Side-chain swaps in a nanobody against Thorarchaeota profilin

The nanobody in this study covers a stretch of helix near the amino terminus of its target, together with the loop that follows it, a surface that mixes aromatic, polar and charged side chains. The target is profilin from a Thorarchaeota archaeon.

Target sequence: MESAIDNAWKALYFNNSKFQAFAVSAGSKIIWQTSNWNLVNGIEEIDHSMRSGADISLDGTEYGTVIREKHRYAGTAPDGKGHLLMAQIVGDTWVIAWVEESAIPALALVDLEMAAIGLKGAV

Starting nanobody sequence: QVQLQESGGGLVQAGGSLRLSCAASGRTSGTDAMGWFRQAPGKEREFVAAIFWIGSITNYADSVKGRFTISRDNAKNTVYLQMNSLKPEDTAVYYCAAKETDPYGINTIYWGQGTQVTVSS

Predicted starting complex, target first:
């Protein structure tokens, strides 16, 4: 499982190196995260925000919604603090990623969705 | 458009070594990374290694770290994959990939035809 997720992350990064951090969640639990990103303390709030429709706040940064749908999300932080992206894998499992400011959120979200598709059956 | 030509595949005994080459030609000015993926029978294509032009940063799949080395010859638009300590589980078709980012920020991956690597026990 962790080997398949790590491979998907490296393939995603090859396709779009503006991705800087990556994680997989199930409900309020982090299954896997890159070493440069600790979502353990924030994932419960993210999960609640996705279910309620509330704005996502993470590590003191509030993300303004660009795309919010049942199966995917993109939000942009102020002051050049990048973008938060999420795509559903299956059920309550999601990929969660952060991309640098210069990324186009809607295009990066498509790349993230392709990674989510590749993880079907592995999580 | 980028065209990729792989070479160096073949049959090798376990513990042996092979060196794959991938020569890029055509309009290569937009290419900012190259890498290798592989596909074994009955499995999905998986990432193996990449090298990025910026910082000459390299990434490796965990299964090949310490055994495989990716390198680049800028003068020839060529990347290499040195494969050492080969195992039967490395048997696959190896595909070269080149990533291009256009001025609008759209990423395109160009693929080679693939070269077979077979590692016998």
């Amino acid at each position: 499982m962790e080997s398949a997720i790590d491979n998907a992350w490296k393939a995603l990064y090859f396709n779009n190196s503006k991705f800087q951090a990556f994680a997989v969640s199930a409900g309020s639990k982090i299954i896997w995260q890159t070493s440069n990103w600790n979502l353990v303390n924030g994932i419960e709030e993210i999960d609640h925000s996705m279910r309620s429709g509330a704005d996502i706040s993470l590590d003191g940064t509030e993300y303004g919604t660009v795309i919010r749908e049942k199966h995917r999300y993109a939000g942009t932080a102020p002051d050049g603090k990048g973008h938060l992206l999420m795509a559903q894998i299956v059920g309550d499992t999601w990929v969660i990623a952060w991309v640098e400011e210069s990324a186009i959120p809607a295009l990066a979200l498509v790349d993230l969705e392709m990674a989510a598709i590749g993880l079907k059956g592995a999580v | 458009q980028v065209q990729l030509q792989e070479s160096g595949g073949g049959l090798v005994q376990a513990g042996g070594s092979l060196r794959l080459s991938c020569a890029a030609s055509g309009r290569t000015s937009g290419t900012d990374a190259m890498g290798w993926f592989r596909q074994a029978p009955g499995k999905e294509r998986e990432f193996v290694a990449a090298i990025f032009w910026i910082g000459s940063i390299t990434n490796y799949a965990d299964s090949v770290k310490g055994r495989f080395t990716i390198s680049r010859d800028n003068a020839k638009n060529t990347v290499y994959l040195q494969m050492n300590s080969l195992k039967p589980e490395d048997t696959a078709v190896y595909y070269c990939a080149a990533k291009e980012t256009d001025p609008y920020g759209i990423n395109t991956i160009y693929w080679g035809q693939g070269t077979q690597v077979t590692v016998s026990s």

Every structure and outcome here is computed, and none comes from a measurement. Residues are numbered sequentially along each chain, without an antibody numbering scheme.

In the starting model, all three of the binder's complementarity-determining regions (CDRs) meet the target, as does part of its framework. Several binder side chains gather around target Phe14, while framework residues lie along target Asn7, Lys10 and Ala11. Each variant is made from the best design so far, called the reference, and compared with it.

The first swap is Gly35→Phe in CDR1, where the binder's glycine only grazes target Phe14. Applied to this binder, it is predicted to be highly detrimental to binding. The variant has no dependable pose, so its contacts cannot be read. Glycine has no side chain, and a ring added here probably takes up space that the target's own ring needs. Gly35 stays.

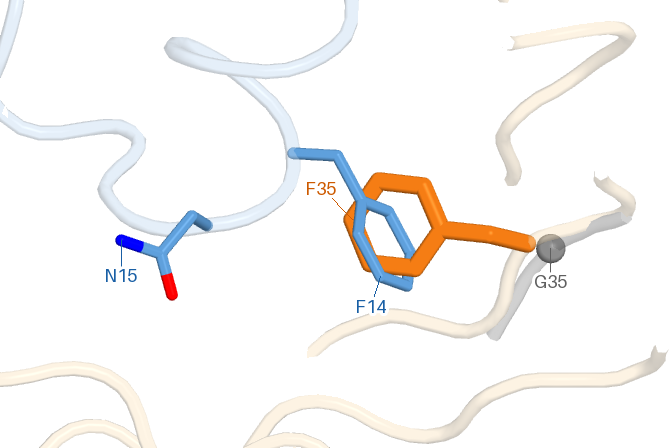
Gly35→Phe is laid onto the reference pose, with the old residue in gray, the new side chain in orange and target Phe14 and Asn15 in blue. The close-ups each come from a single predicted structure, whose polar contacts are dashed; the text goes by what most predictions agree on, which may be fewer bonds.

Ile109→Thr changes a CDR3 residue that rests against target Phe14 and Asn15. The predicted effect on binding is strongly unfavorable, and the swap is dropped. No trustworthy arrangement of the complex emerges. Threonine is branched like isoleucine but smaller and polar, so the likely cost is the loss of hydrophobic cover beside the target's ring.

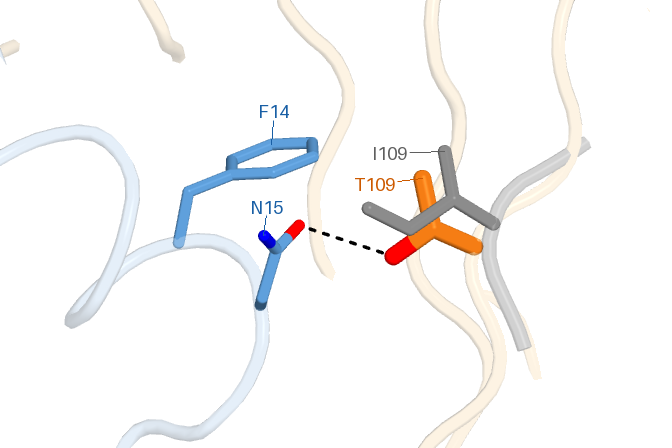
Ile109→Thr is shown with target Phe14 and Asn15.

Phe52→Asn replaces a CDR2 ring that lies against target Tyr13, Phe14 and Ser17. If this swap goes ahead, the reference is expected to be the better binder by far, so it is not adopted. The variant cannot be placed on the target with confidence. A short polar amide presumably cannot supply the broad surface that phenylalanine offers to two aromatic neighbors.

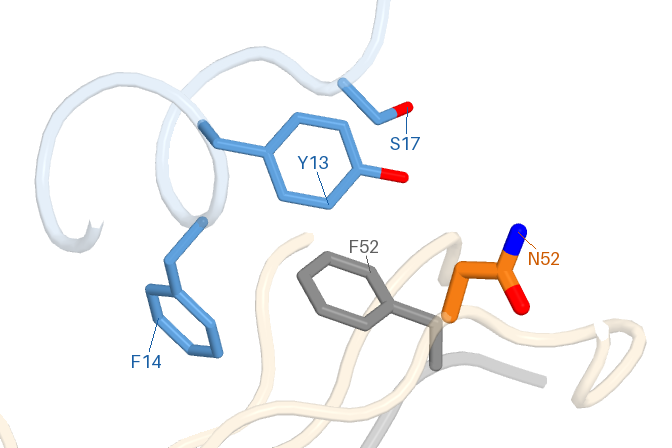
Phe52→Asn is shown with target Tyr13, Phe14 and Ser17.

Phe52→Tyr adds a hydroxyl to that same ring beside target Tyr13, Phe14 and Ser17. In this binder, the swap is predicted to benefit binding, and the variant becomes the reference. Tyr52 keeps both aromatic contacts, gives up the one with Ser17, and forms a hydrogen bond to the backbone of target Phe14. Binder Asn59 also comes to rest against target Lys10. The gain plausibly comes from adding a polar anchor while preserving the ring's packing.

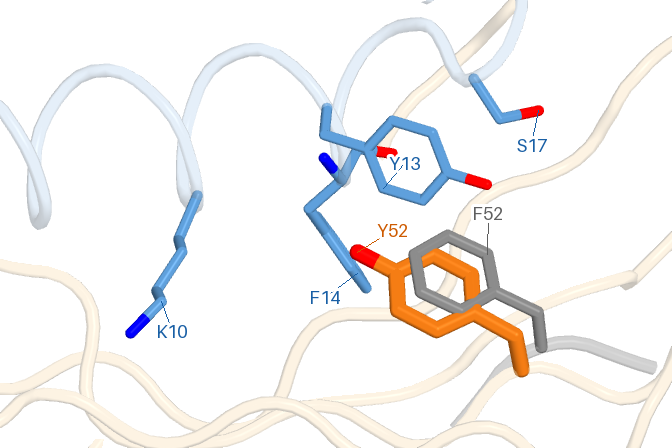
Phe52→Tyr is shown with target Lys10, Tyr13, Phe14 and Ser17.

Ala97→Leu enlarges a CDR3 residue that touches target Phe14. Its computed effect on binding is very unfavorable, and Ala97 is retained. The model finds no convincing pose. A small side chain at an interface can look like spare room, but this alanine may already fill all the space left beside the target's ring.

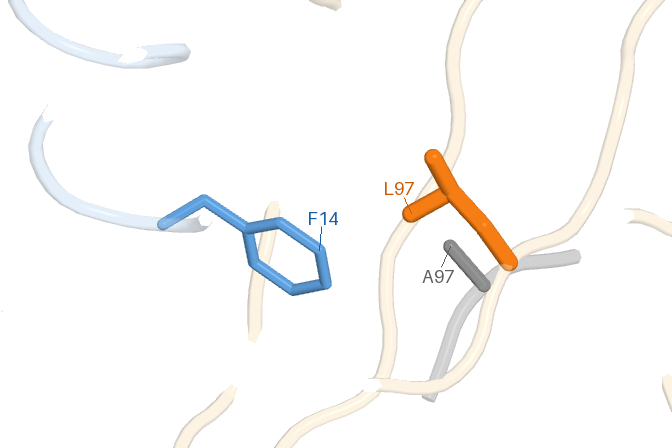
Ala97→Leu is shown with target Phe14.

Lys99→Arg keeps the positive charge of a CDR3 residue that also leans on target Phe14. With this swap made, the reference is predicted to remain the better binder, so lysine stays. Arg99 still contacts Phe14 and gains a hydrogen bond to its backbone, but binder Tyr52 loses its own bond to that backbone. The two side chains may be competing for one partner, a reminder that a new hydrogen bond has to be weighed against whatever it displaces.

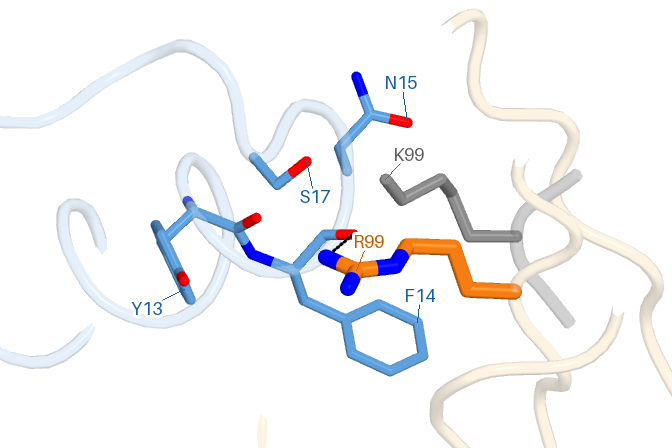
Lys99→Arg is shown with target Tyr13, Phe14, Asn15 and Ser17.

Ala97→Tyr puts an aromatic ring in place of the CDR3 methyl group next to target Phe14. Applied to the reference, it is predicted to harm binding severely and is set aside. No reliable pose is found. Since aliphatic leucine and aromatic tyrosine fare alike here, size is the likeliest shared problem.

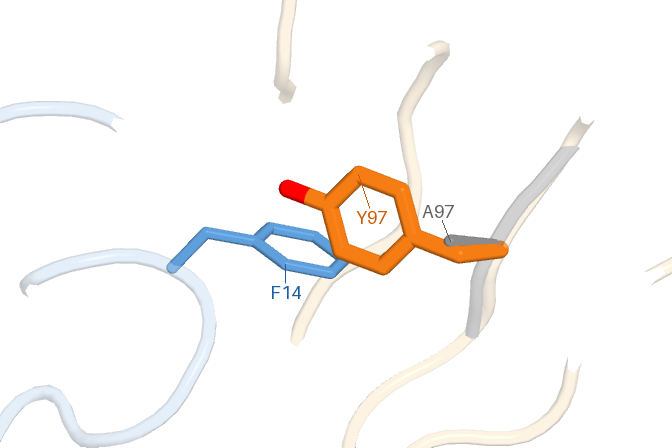
Ala97→Tyr is laid onto the reference pose beside target Phe14.

Ala50→Val adds two methyl groups to a CDR2 residue in contact with target Phe14. The modelled effect is strongly unfavorable for binding, so Ala50 remains. The binder's position on the target becomes uncertain. Valine branches close to the backbone, and even this modest extra width may be more than the site can hold.

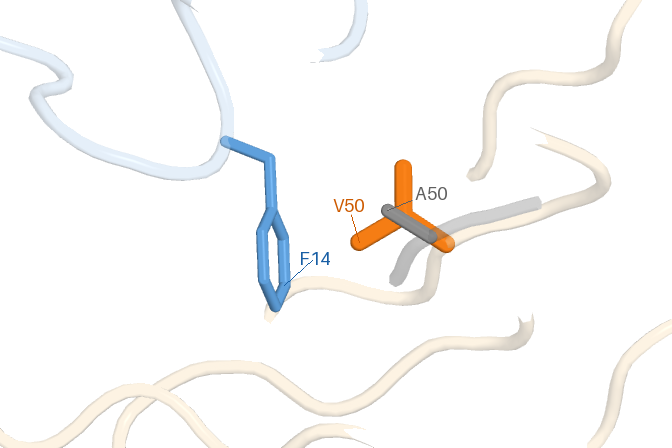
Ala50→Val is shown with target Phe14.

Gly35→Phe comes up again, now in the binder carrying Tyr52, where the glycine still only brushes target Phe14. If it goes ahead, the reference is expected to bind far better than the variant, and glycine is again kept. As before, there is no credible pose, which suggests that the change at position 52 opens no room here.

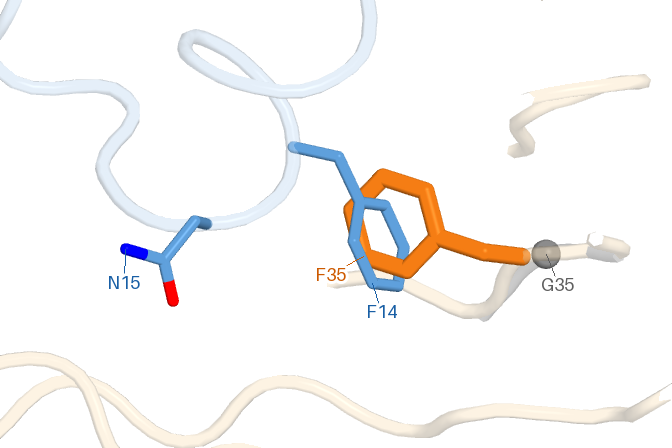
Gly35→Phe is laid onto the pose of the Tyr52 reference, with target Phe14 and Asn15.

Ala50→Met places a long, flexible side chain where the binder's alanine meets target Phe14. In this binder, it is predicted to be very damaging to binding and is not carried forward. The complex has no well-defined arrangement. Methionine is unbranched, so branching alone cannot account for both results at position 50, and added bulk is the simpler reading.

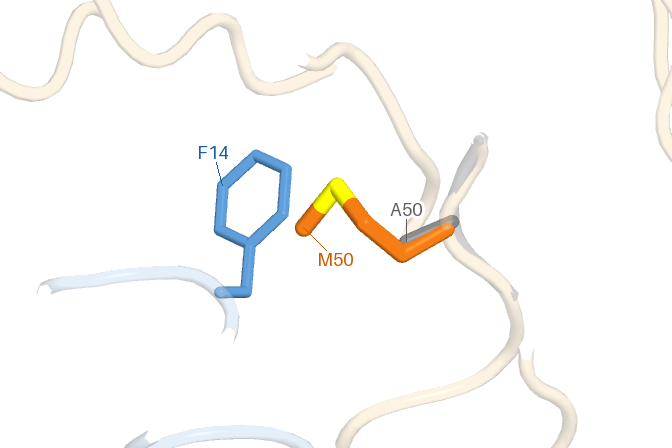
Ala50→Met is laid onto the reference pose beside target Phe14.

Trp53→Phe shrinks a CDR2 aromatic residue that has no consistent contact with the target. The predicted effect on binding is favorable, and this variant, carrying Phe52→Tyr + Trp53→Phe, becomes the reference. Phe53 makes no lasting contact either, so the contacts do not explain the gain. An indirect influence on the loop that holds Tyr52 is possible, but only a guess.

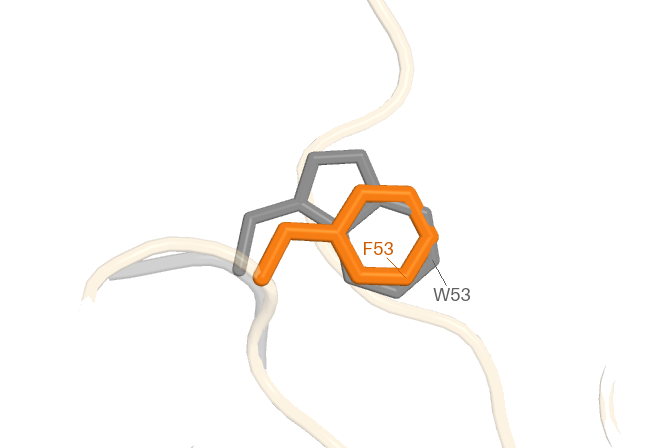
Trp53→Phe is shown with no target residue near enough to be drawn.

Gly105→Lys adds a long, charged side chain at a CDR3 position that just skims target Lys18. Should the swap be made, the reference is expected to stay ahead as a binder, so Gly105 is kept. Lys105 finds no stable partner on the target. Repulsion from Lys18 could contribute, as could the loss of backbone shapes that glycine adopts more easily than other residues.

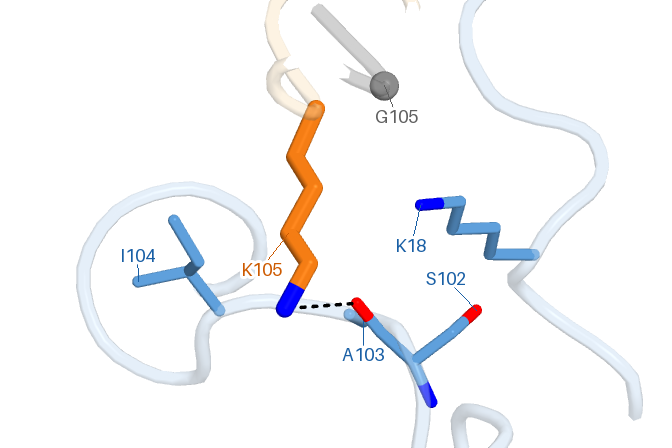
Gly105→Lys is shown with target Lys18, Ser102, Ala103 and Ile104.

Ile109→Val trims one carbon from the binder side chain that lies against target Phe14 and Asn15. Applied here, it is predicted to be neutral for binding, and the reference is unchanged. Val109 keeps both contacts. Nearby, binder Asn107 loses its hydrogen bond to the backbone of target Asn15 and settles against target Asn16. Valine has nearly the shape of threonine, so the earlier loss with threonine probably reflects polarity more than size, although the two were tried in different references.

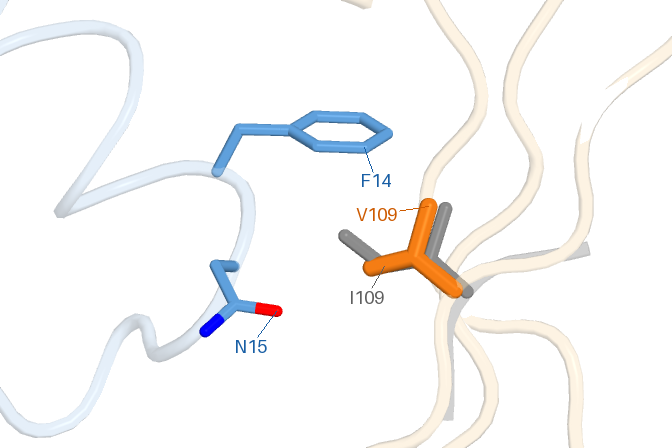
Ile109→Val is shown with target Phe14 and Asn15.

Tyr52→Ile replaces the binder residue that contacts target Tyr13 and Phe14 and bonds to the Phe14 backbone. The computed effect is unfavorable for binding, so Tyr52 stays. Ile52 reaches only Tyr13, and binder Asn59 loses its contact with target Lys10. Hydrophobic character alone seems insufficient here without the reach to engage Phe14.

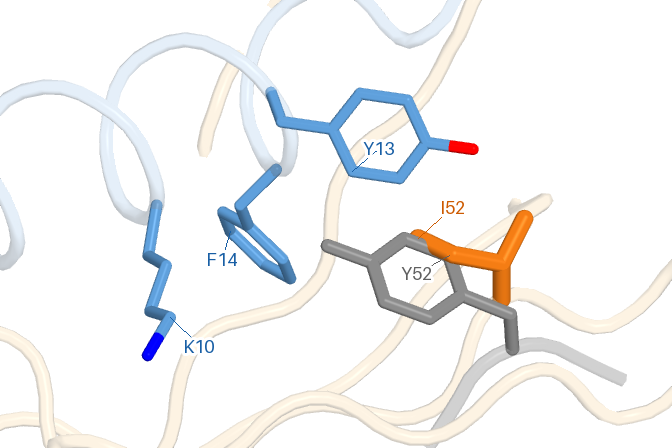
Tyr52→Ile is shown with target Lys10, Tyr13 and Phe14.

Gly105→Leu puts an uncharged, hydrophobic side chain on the CDR3 glycine that lightly touches target Lys18. If this goes ahead, the reference is predicted to be the stronger binder, and it is retained. Leu105 does find a contact, against target Ile104, without any net benefit. Because lysine and leucine both fall short, charge cannot be the whole explanation, and the loop may depend on glycine's small size or flexibility.

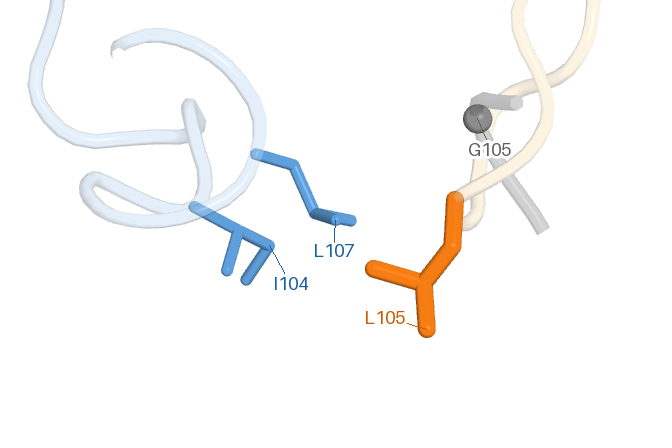
Gly105→Leu is shown with the reference binder laid onto the variant's pose, beside target Ile104 and Leu107.

Tyr52→Trp brings a larger ring system to the binder position that meets target Tyr13 and Phe14 and bonds to the latter's backbone. Applied to this binder, it is predicted to weaken binding greatly and is discarded. Trp52 touches both aromatic residues but lacks the hydrogen bond. That loss alone hardly explains so large a drop, since isoleucine also lacks the bond and costs less. The bulky indole may fit awkwardly in a way the contacts do not reveal.

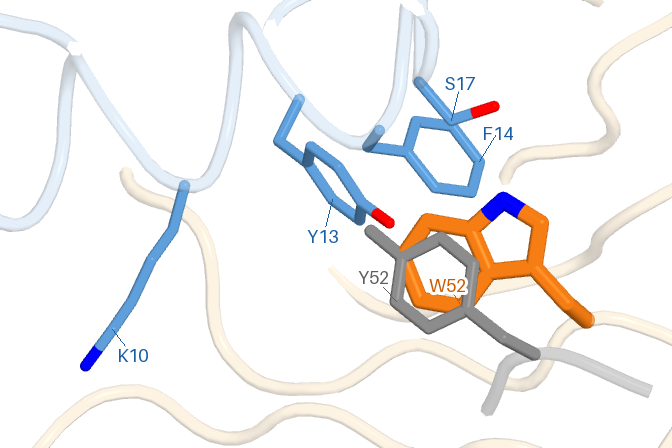
Tyr52→Trp is shown with target Lys10, Tyr13, Phe14 and Ser17.

Ile109→Leu moves the branch point of the binder side chain next to target Phe14 and Asn15. The predicted effect on binding is neutral, and the reference keeps Ile109. Leu109 holds the same contacts. Together with valine and threonine, it suggests that this position needs a hydrophobic side chain but is forgiving about the exact shape.

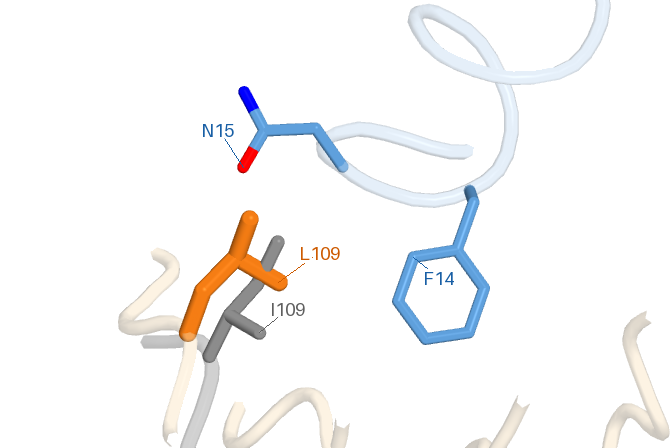
Ile109→Leu is shown with target Phe14 and Asn15.

The best design overall carries Phe52→Tyr + Trp53→Phe. It is predicted to bind far better than the starting nanobody, and its interface is modelled with confidence.

Final nanobody sequence: QVQLQESGGGLVQAGGSLRLSCAASGRTSGTDAMGWFRQAPGKEREFVAAIYFIGSITNYADSVKGRFTISRDNAKNTVYLQMNSLKPEDTAVYYCAAKETDPYGINTIYWGQGTQVTVSS

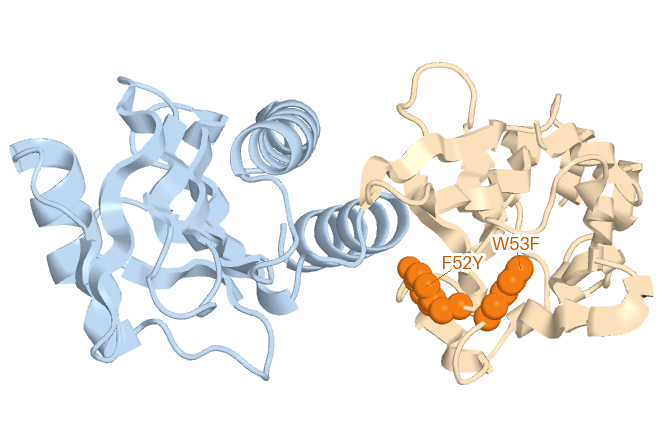
The whole final complex is shown with the target in pale blue, the binder in pale orange and the side chains from Phe52→Tyr + Trp53→Phe as orange spheres.

The predictions favor a binder that forms a close-fitting pocket for target Phe14, lined by binder Ala33, Phe37, Ala50, Tyr52, Ala97, Lys99 and Ile109. Along the helix, binder Phe47 contacts target Asn7, Lys10 and Ala11, while target Lys10 also meets binder Asn59, bonds to the backbone of binder Tyr60 and forms a salt bridge with binder Asp62. These helix-facing residues, like Ala33 and Phe37, are never swapped, so their individual importance is untested.

Within the binder's pocket, the predictions favor keeping the small residues small: glycine at 35 and alanine at 50 and 97. They prefer tyrosine at 52, which combines aromatic packing with a hydrogen bond to the target backbone, and lysine over arginine at 99. Position 109 accepts isoleucine, valine or leucine. Outside the pocket, they favor glycine at 105 and, for reasons the contacts leave open, phenylalanine over tryptophan at 53. The changes they disfavor are extra bulk around target Phe14, small polar side chains in place of its hydrophobic neighbors, and swaps that cost Tyr52 its hydrogen bond.